# Fitting a nanobody to a helical face of a CdiI protein

The surface this nanobody covers is built mostly from helices, with charged and polar side chains lying among nonpolar ones. It belongs to the target, a CdiI immunity protein domain-containing protein from Erwiniaceae.

Target sequence: MDKININELDSMIYVYFGPNYTDFEPGHEIEPKIEAWLSWAGKGNKYALVDDIDLFLSECEDVEEDFAERYKGAFVPKLWGTTALEFLQLVRDRTVQSVKTL

Starting nanobody: QVQLVESGGGLVQPGGSLRLSCAASGFNFKYLAMNWVRQPPGKGLEWVSDIEPGKGTTTYADSVEGRFTIIRDNDKKMVYLQMTSLKTEDTAVYYCARGFLSPEFFKEIGGMTYEGQGTQVTVSS

Modelled complex:
Amino acid sequence: MDKININELDSMIYVYFGPNYTDFEPGHEIEPKIEAWLSWAGKGNKYALVDDIDLFLSECEDVEEDFAERYKGAFVPKLWGTTALEFLQLVRDRTVQSVKTL
Amino acid sequence: QVQLVESGGGLVQPGGSLRLSCAASGFNFKYLAMNWVRQPPGKGLEWVSDIEPGKGTTTYADSVEGRFTIIRDNDKKMVYLQMTSLKTEDTAVYYCARGFLSPEFFKEIGGMTYEGQGTQVTVSS
């Protein structure tokens, strides 16, 4: 798990949900932060994020344990009122929707 | 080991119906989008349809919309393509594919890595 290349997901998490999570969007609510990232991101970033989420979910043995191990010290989903799986699915769904907008 | 096994192809007359199946194994199927793509004789790959994980939102190529239905069964790790009102131009080898393959992205890269053998659909009088 820790050896897979998911740099776009890592960057999005550390910037918007890490220790300095107010730097780019001042709140502590998940959906506004996702929307802030989507507003900033280009189409290439969005494709890369979806691919990274898919790679993580495809390769993990236990989503909650593997996510927690990777992002310990930066992002604990429970403190944001969610689970790792719910978080990843929400980010993925919104990003796919953003790419597919008519 | 990731495996995708397509089946259900065959010879059918125009206006007929056919249901394709894709059996998946070796990955967390329920978390990934699944796709059908096809390769008509002597032509490049064409994206046909996808179905998202979770809510199961579906999208179709213009050429098949209204005639084809993509279905997933997470418990059985299966994807289906229900085809109706088949036309001679639907003749192709059909492949299932995992992950996000937007139509625009698919056209831009011009291909994909095949994970299954495909299943032949022939629509002929």

All structures and binding outcomes here come from computation, and none has been measured. Residues are numbered sequentially along each chain, not by an antibody scheme. Substitutions are always in the binder, in or beside its three binding loops, CDR1 to CDR3. Each mutant is compared with the working design, the best so far. At first this is the starting nanobody, which cannot be placed reliably on the target.

## Across the three loops

The first mutant combines L32I in CDR1 with F105Y and T113V in CDR3, and is predicted to be harmless but no improvement. Unlike the start, it has a definite placement. Ile32 rests against target Asp54 and Ser58, while Tyr105 lies on target Tyr47 and Asp51 and hydrogen-bonds to the latter. Val113 has no lasting partner. The contacts do not explain the lack of gain, and the substitutions are not kept.

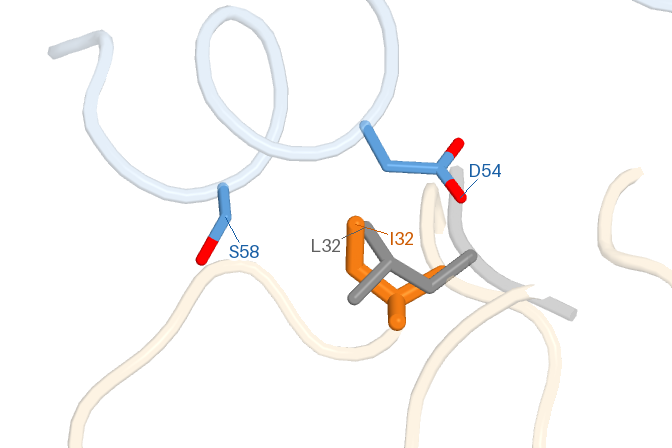
L32I beside target Asp54 and Ser58, with the old side chain in gray, the new one in orange and target residues in blue. The close-ups each come from a single predicted structure, whose polar contacts are dashed; the text goes by what most predictions agree on, which may be fewer bonds.

Y31D in CDR1 with D50I at the base of CDR2 is predicted to be harmful. One site gains an acid and the other loses one, but neither design settles on the target, leaving no contacts to compare.

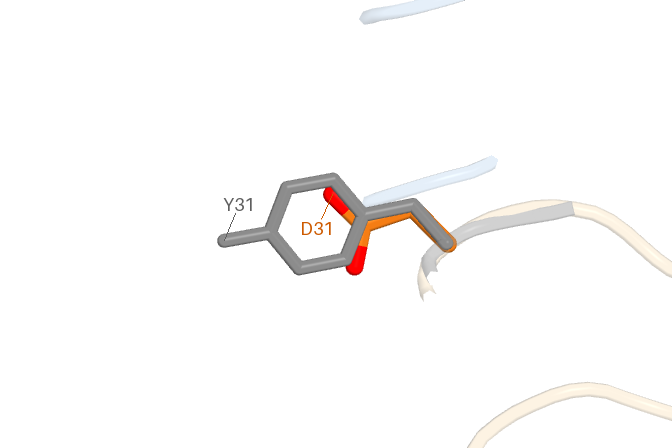
Y31D, with the old binder laid onto the new pose and no target residue near enough to draw.

Changing the same positions with Y31I and D50S is also expected to give a weaker binder. The placement stays uncertain, and the loss cannot be assigned to either site.

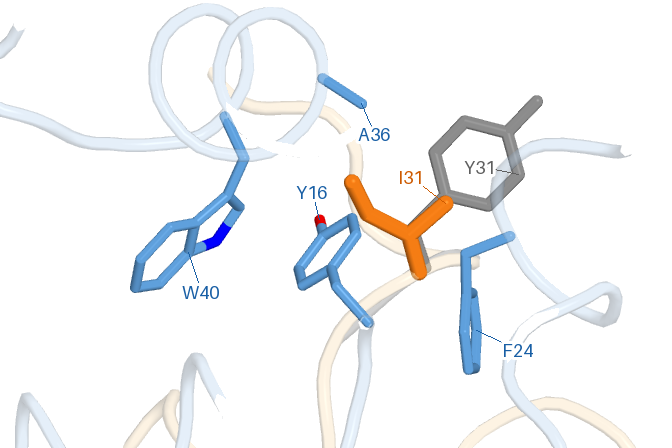
Y31I near target Tyr16, Phe24, Ala36 and Trp40, with the old binder superimposed on the new pose.

N28Y and F105A add an aromatic ring to CDR1 and remove one from CDR3, a combination predicted to be harmful. No dependable structure emerges to explain why.

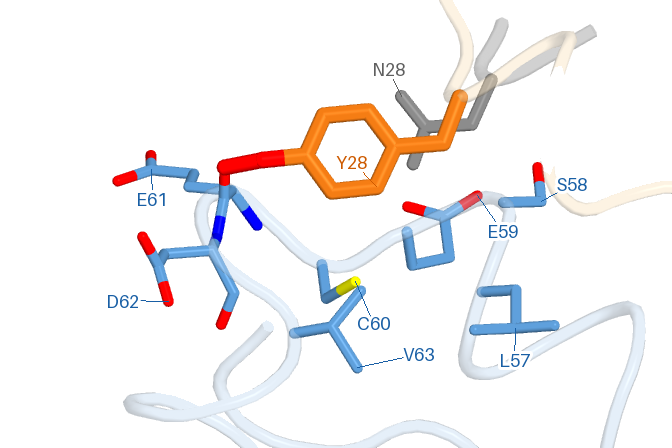
N28Y beside the target stretch from Leu57 to Val63.

With T57E in CDR2 and S102T in CDR3, a weaker binder is expected. The added charge and methyl group leave the binding position unresolved, and the starting nanobody remains the working design.

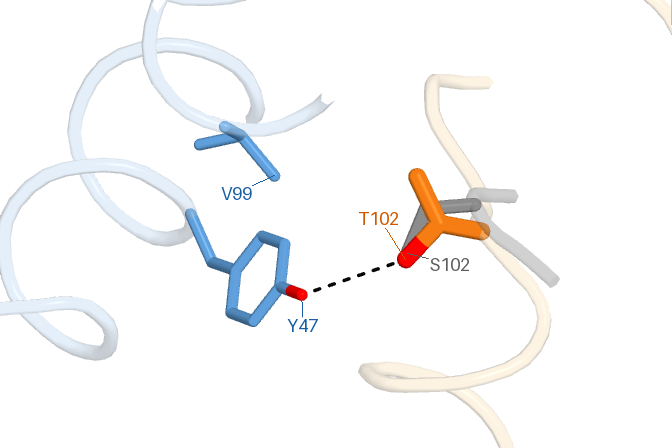
S102T with target Tyr47 and Val99.

## CDR2, CDR3 and the helices opposite

G54N in CDR2 together with E108D in CDR3 is predicted to be very helpful. The complex now takes a defined shape, in which Asn54 leans on target Gln89 and hydrogen-bonds to target Asp93. Glycine has no side chain to offer there, so the amide may help anchor the loop. Asp108 makes no persistent contact in this mutant, though its share of the gain cannot be separated out. Both substitutions carry forward.

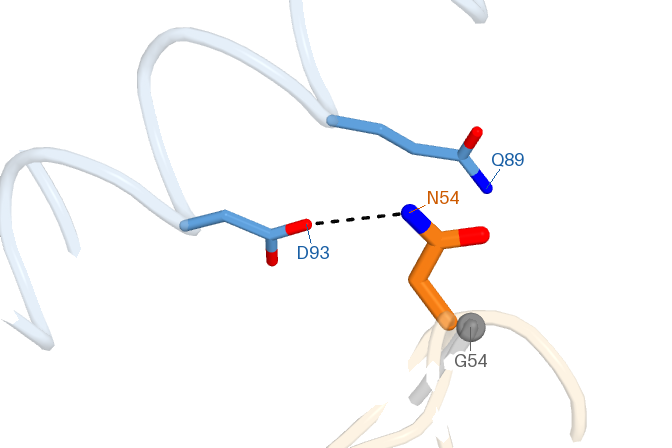
G54N with target Gln89 and Asp93.

The mutant carrying N54F, P103E and F105R is expected to be a stronger binder. Phe54 gives up the hydrogen bond to target Asp93 but stays against Gln89, and binder Pro53 now meets target Arg92. In CDR3, Phe105 has no steady partner, whereas Arg105 lies along target Tyr47 and forms a salt bridge with target Asp51. Arginine plausibly suits this spot by offering a long stem to the ring and a positive tip to the acid. Position 103 stays unengaged. All three substitutions enter the working design.

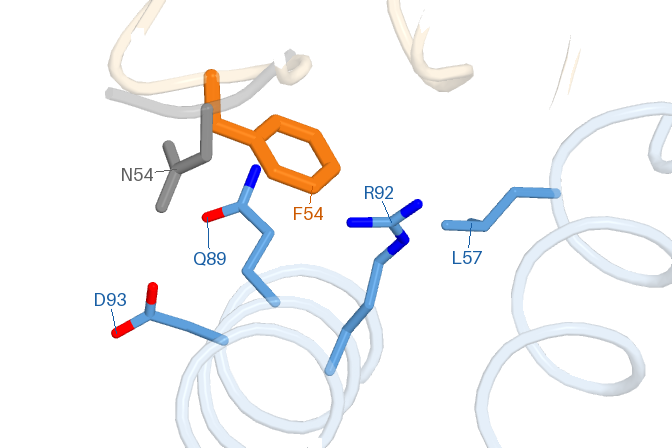
N54F with target Leu57, Gln89, Arg92 and Asp93.

F54Y, F100M and D108L are together predicted to be harmful. Tyr54 keeps the contact with target Gln89. In the working design, Phe100 of CDR3 spans target Tyr47, Val50, Val96 and Val99, a nonpolar patch between two helices, but Met100 reaches only Tyr47 and Val50. Binder Asp108 by now has a salt bridge to target Lys43 and a hydrogen bond to Tyr47, and leucine trades both for simple packing against Tyr47. Either loss could account for the result.

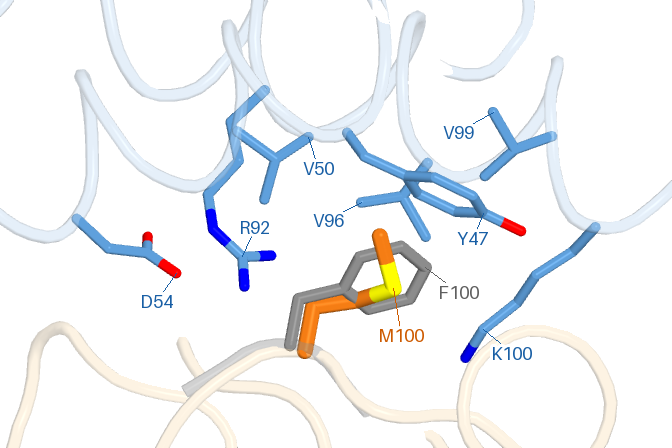
F100M among target residues including Tyr47, Val50, Val96 and Val99.

## CDR1 and the nonpolar patch

Pairing N28Y's position with position 100, as N28W and F100Y, is expected to make a much weaker binder. In the working design, Asn28 sits against target Ser58 and hydrogen-bonds to the target backbone at Leu57, Ser58 and Cys60. The mutant has no reliable placement. Tryptophan probably cannot reproduce the small amide's bonds, and the hydroxyl of Tyr100 may fit poorly among the target valines.

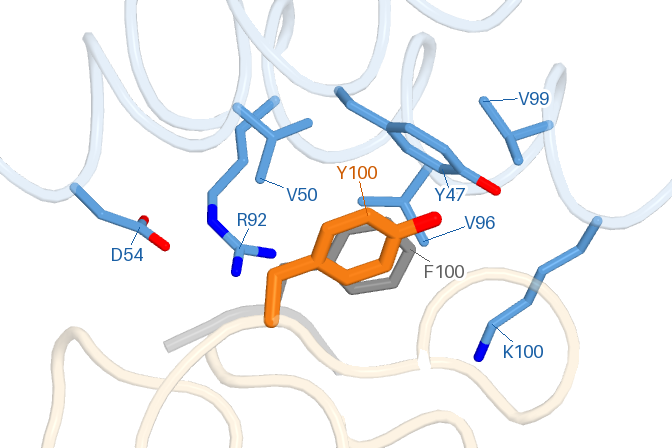
F100Y with target Tyr47, Val50, Val96, Val99 and their neighbors.

N28V, A33G and F100I are predicted to be very harmful, and the defined complex is again lost. Valine has no side-chain hydrogen bonds to give, and isoleucine may be too short to span the patch under Phe100. Ala33 only grazes target Arg92, though glycine could loosen CDR1. These possible causes cannot be told apart.

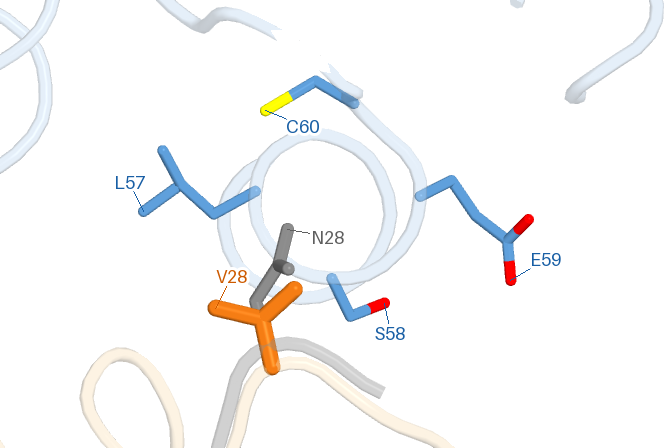
N28V beside target Leu57, Ser58, Glu59 and Cys60.

A much weaker binder is expected from F27L, L32H and D50S. Light touches from Phe27 to target Ser58 and from Asp50 to target Lys100 disappear, and His32 merely brushes Ser58 where leucine packs against it. The unchanged Asn28 also loses its packing and main-chain bond with target Ser58, along with its bond to Cys60, which suggests that CDR1 shifts.

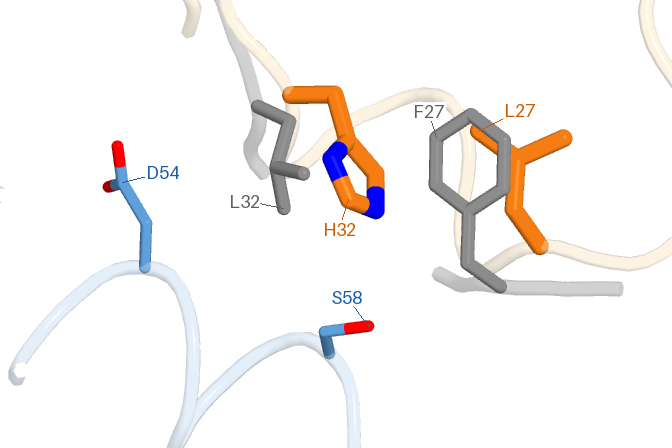
L32H and F27L with target Asp54 and Ser58.

## The charged borders of the patch

L32Q with K55G is predicted to be very harmful. Gln32 keeps leucine's contact with target Ser58 and even adds a hydrogen bond to the backbone of target Asp54. In CDR2, however, the faint contact of Lys55 with target Asp93 goes, as does the salt bridge from binder Glu52 to target Arg92. Glycine may leave this loop too flexible, or the positive charge may be missed.

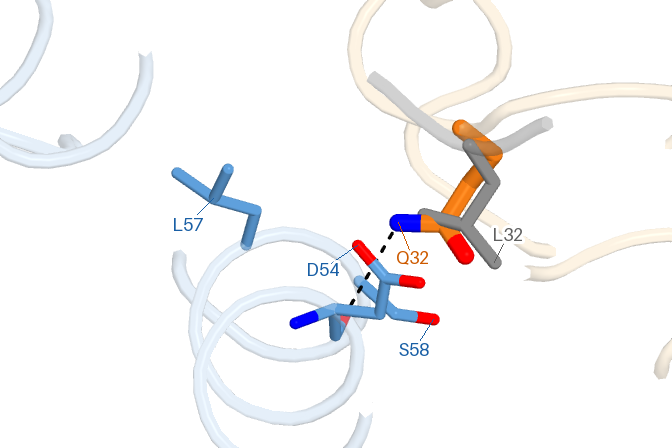
L32Q with target Asp54, Leu57 and Ser58.

When K55G is paired with R105Y, the mutant is expected to be a much weaker binder. Tyr105 stays on target Tyr47, but a hydrogen bond replaces the salt bridge to Asp51. Gly55 again loses target Asp93, and binder Pro53 leaves target Arg92. A new backbone hydrogen bond from Phe100 to target Asp54 and packing of Asp108 on Tyr47 do not compensate. Both Gly55 mutants lose a neighboring CDR2 contact, hinting that lysine supports the loop's fit.

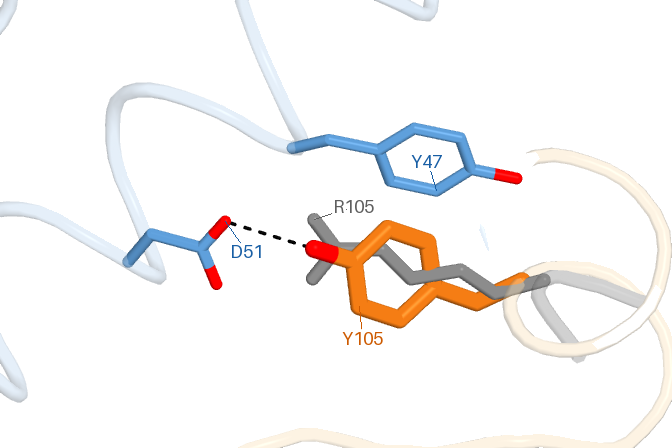
R105Y with target Tyr47 and Asp51.

R105Y, D108E and T113V, all in CDR3, are predicted to be harmful. Tyr105 packs against target Tyr47 and Asp51, again with a hydrogen bond in place of the salt bridge. Glu108 keeps the charge of aspartate, yet loses the bridge to target Lys43 and only skims Tyr47, so length probably matters. Position 113 stays off the target, and the extra bond from Phe100 to target Asp54 recurs without rescuing the mutant.

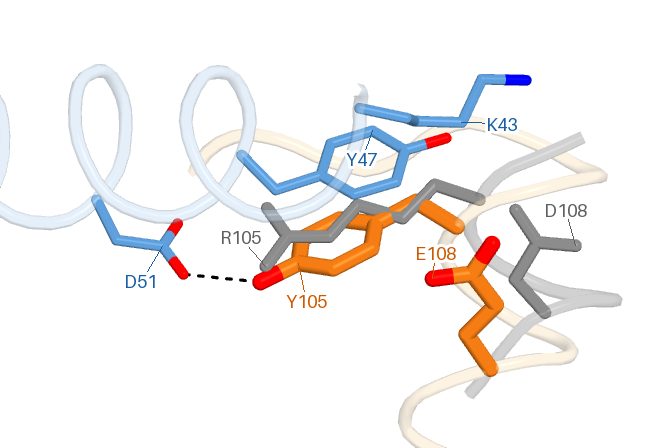
R105Y and D108E with target Lys43, Tyr47 and Asp51.

## The two ends of the interface

N28M and R105I are expected to yield a much weaker binder, one that cannot be positioned with confidence. These nonpolar side chains presumably replace neither the bonds from Asn28 to the target backbone nor the salt bridge from Arg105 to target Asp51. The working design stays as it is.

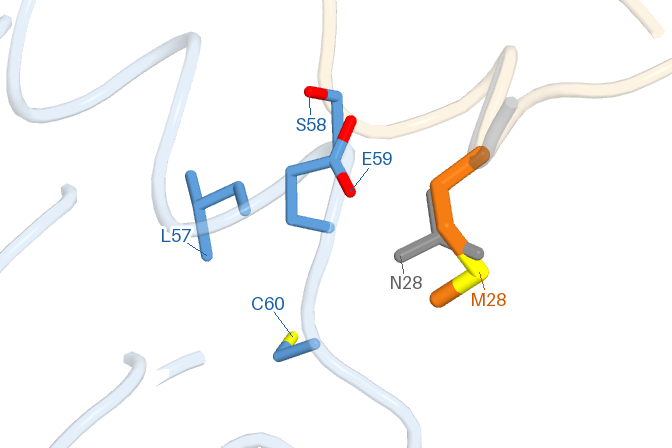
N28M beside the target segment from Leu57 to Cys60.

Y31N in CDR1 with E104L in CDR3 is predicted to be helpful. Tyr31 packs against target Leu57, Val63 and Leu85, whereas Asn31 only grazes target Asp54 and Leu57. Position 104 exchanges a salt bridge with target Lys43 for nonpolar contact with target Leu102. Binder Asn28 loses its hydrogen bonds to target Leu57 and Ser58, but Glu52 gains packing on target Val96, and Thr59 both touches and hydrogen-bonds to target Lys100. Closer seating of CDR2 and CDR3 may outweigh the looser CDR1, although neither substitution can be credited alone. Both are kept.

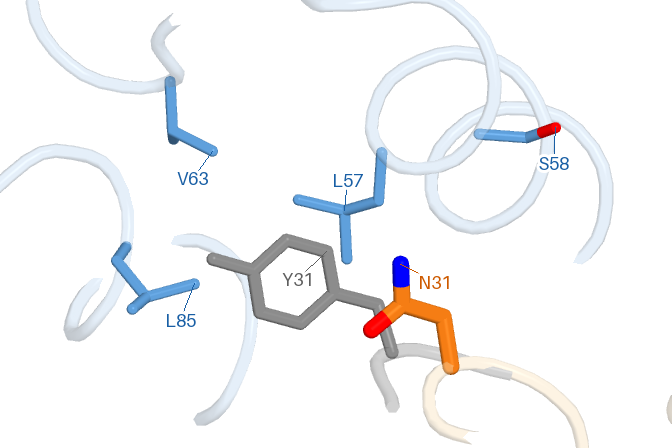
Y31N with target Leu57, Ser58, Val63 and Leu85.

## The whole interface

The best design carries Y31N, G54F, P103E, E104L, F105R and E108D. It is expected to be a much stronger binder than the start, and its interface is modelled with confidence.

Final sequence: QVQLVESGGGLVQPGGSLRLSCAASGFNFKNLAMNWVRQPPGKGLEWVSDIEPFKGTTTYADSVEGRFTIIRDNDKKMVYLQMTSLKTEDTAVYYCARGFLSELRFKDIGGMTYEGQGTQVTVSS

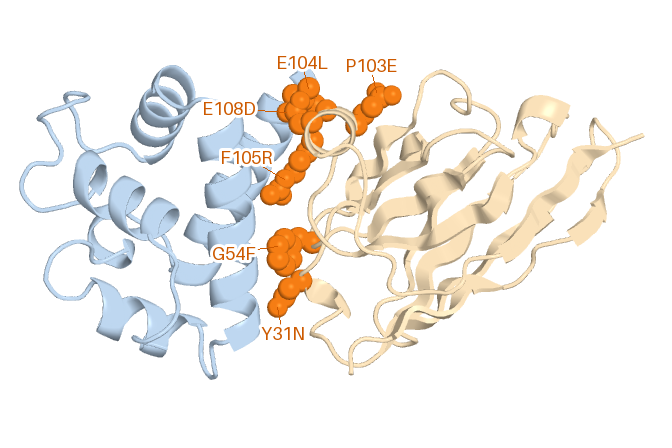
The final complex, with the target pale blue, the binder pale orange and side chains that differ from the start as orange spheres.

The predictions favor a nonpolar center surrounded by matched charges, though every mutant changes several residues, so single-site preferences are inferences. In CDR3, Phe100 covers target Tyr47, Val50, Val96 and Val99, and Leu104 meets target Leu102. A long, positive Arg105 pairs with target Asp51, and a short, negative Asp108 with target Lys43.

In and around CDR2, they favor acids at 50 and 52 facing target Lys100, with Glu52 also bridging to Arg92, and Lys55 facing target Asp93. Pro53, Phe54 and Thr59 add packing on target Arg92, Gln89 and Lys100, respectively. In CDR1, nonpolar Leu32 rests on target Asp54, and position 31 does not need a ring.

The predictions disfavor combinations that replace Phe100, put glycine at 55, make position 32 polar, remove the charge of Asp50 or Arg105, or lengthen or neutralize Asp108. Those with nonpolar or aromatic replacements for Asn28 also fare poorly, even though the best design gives up hydrogen bonds at that position.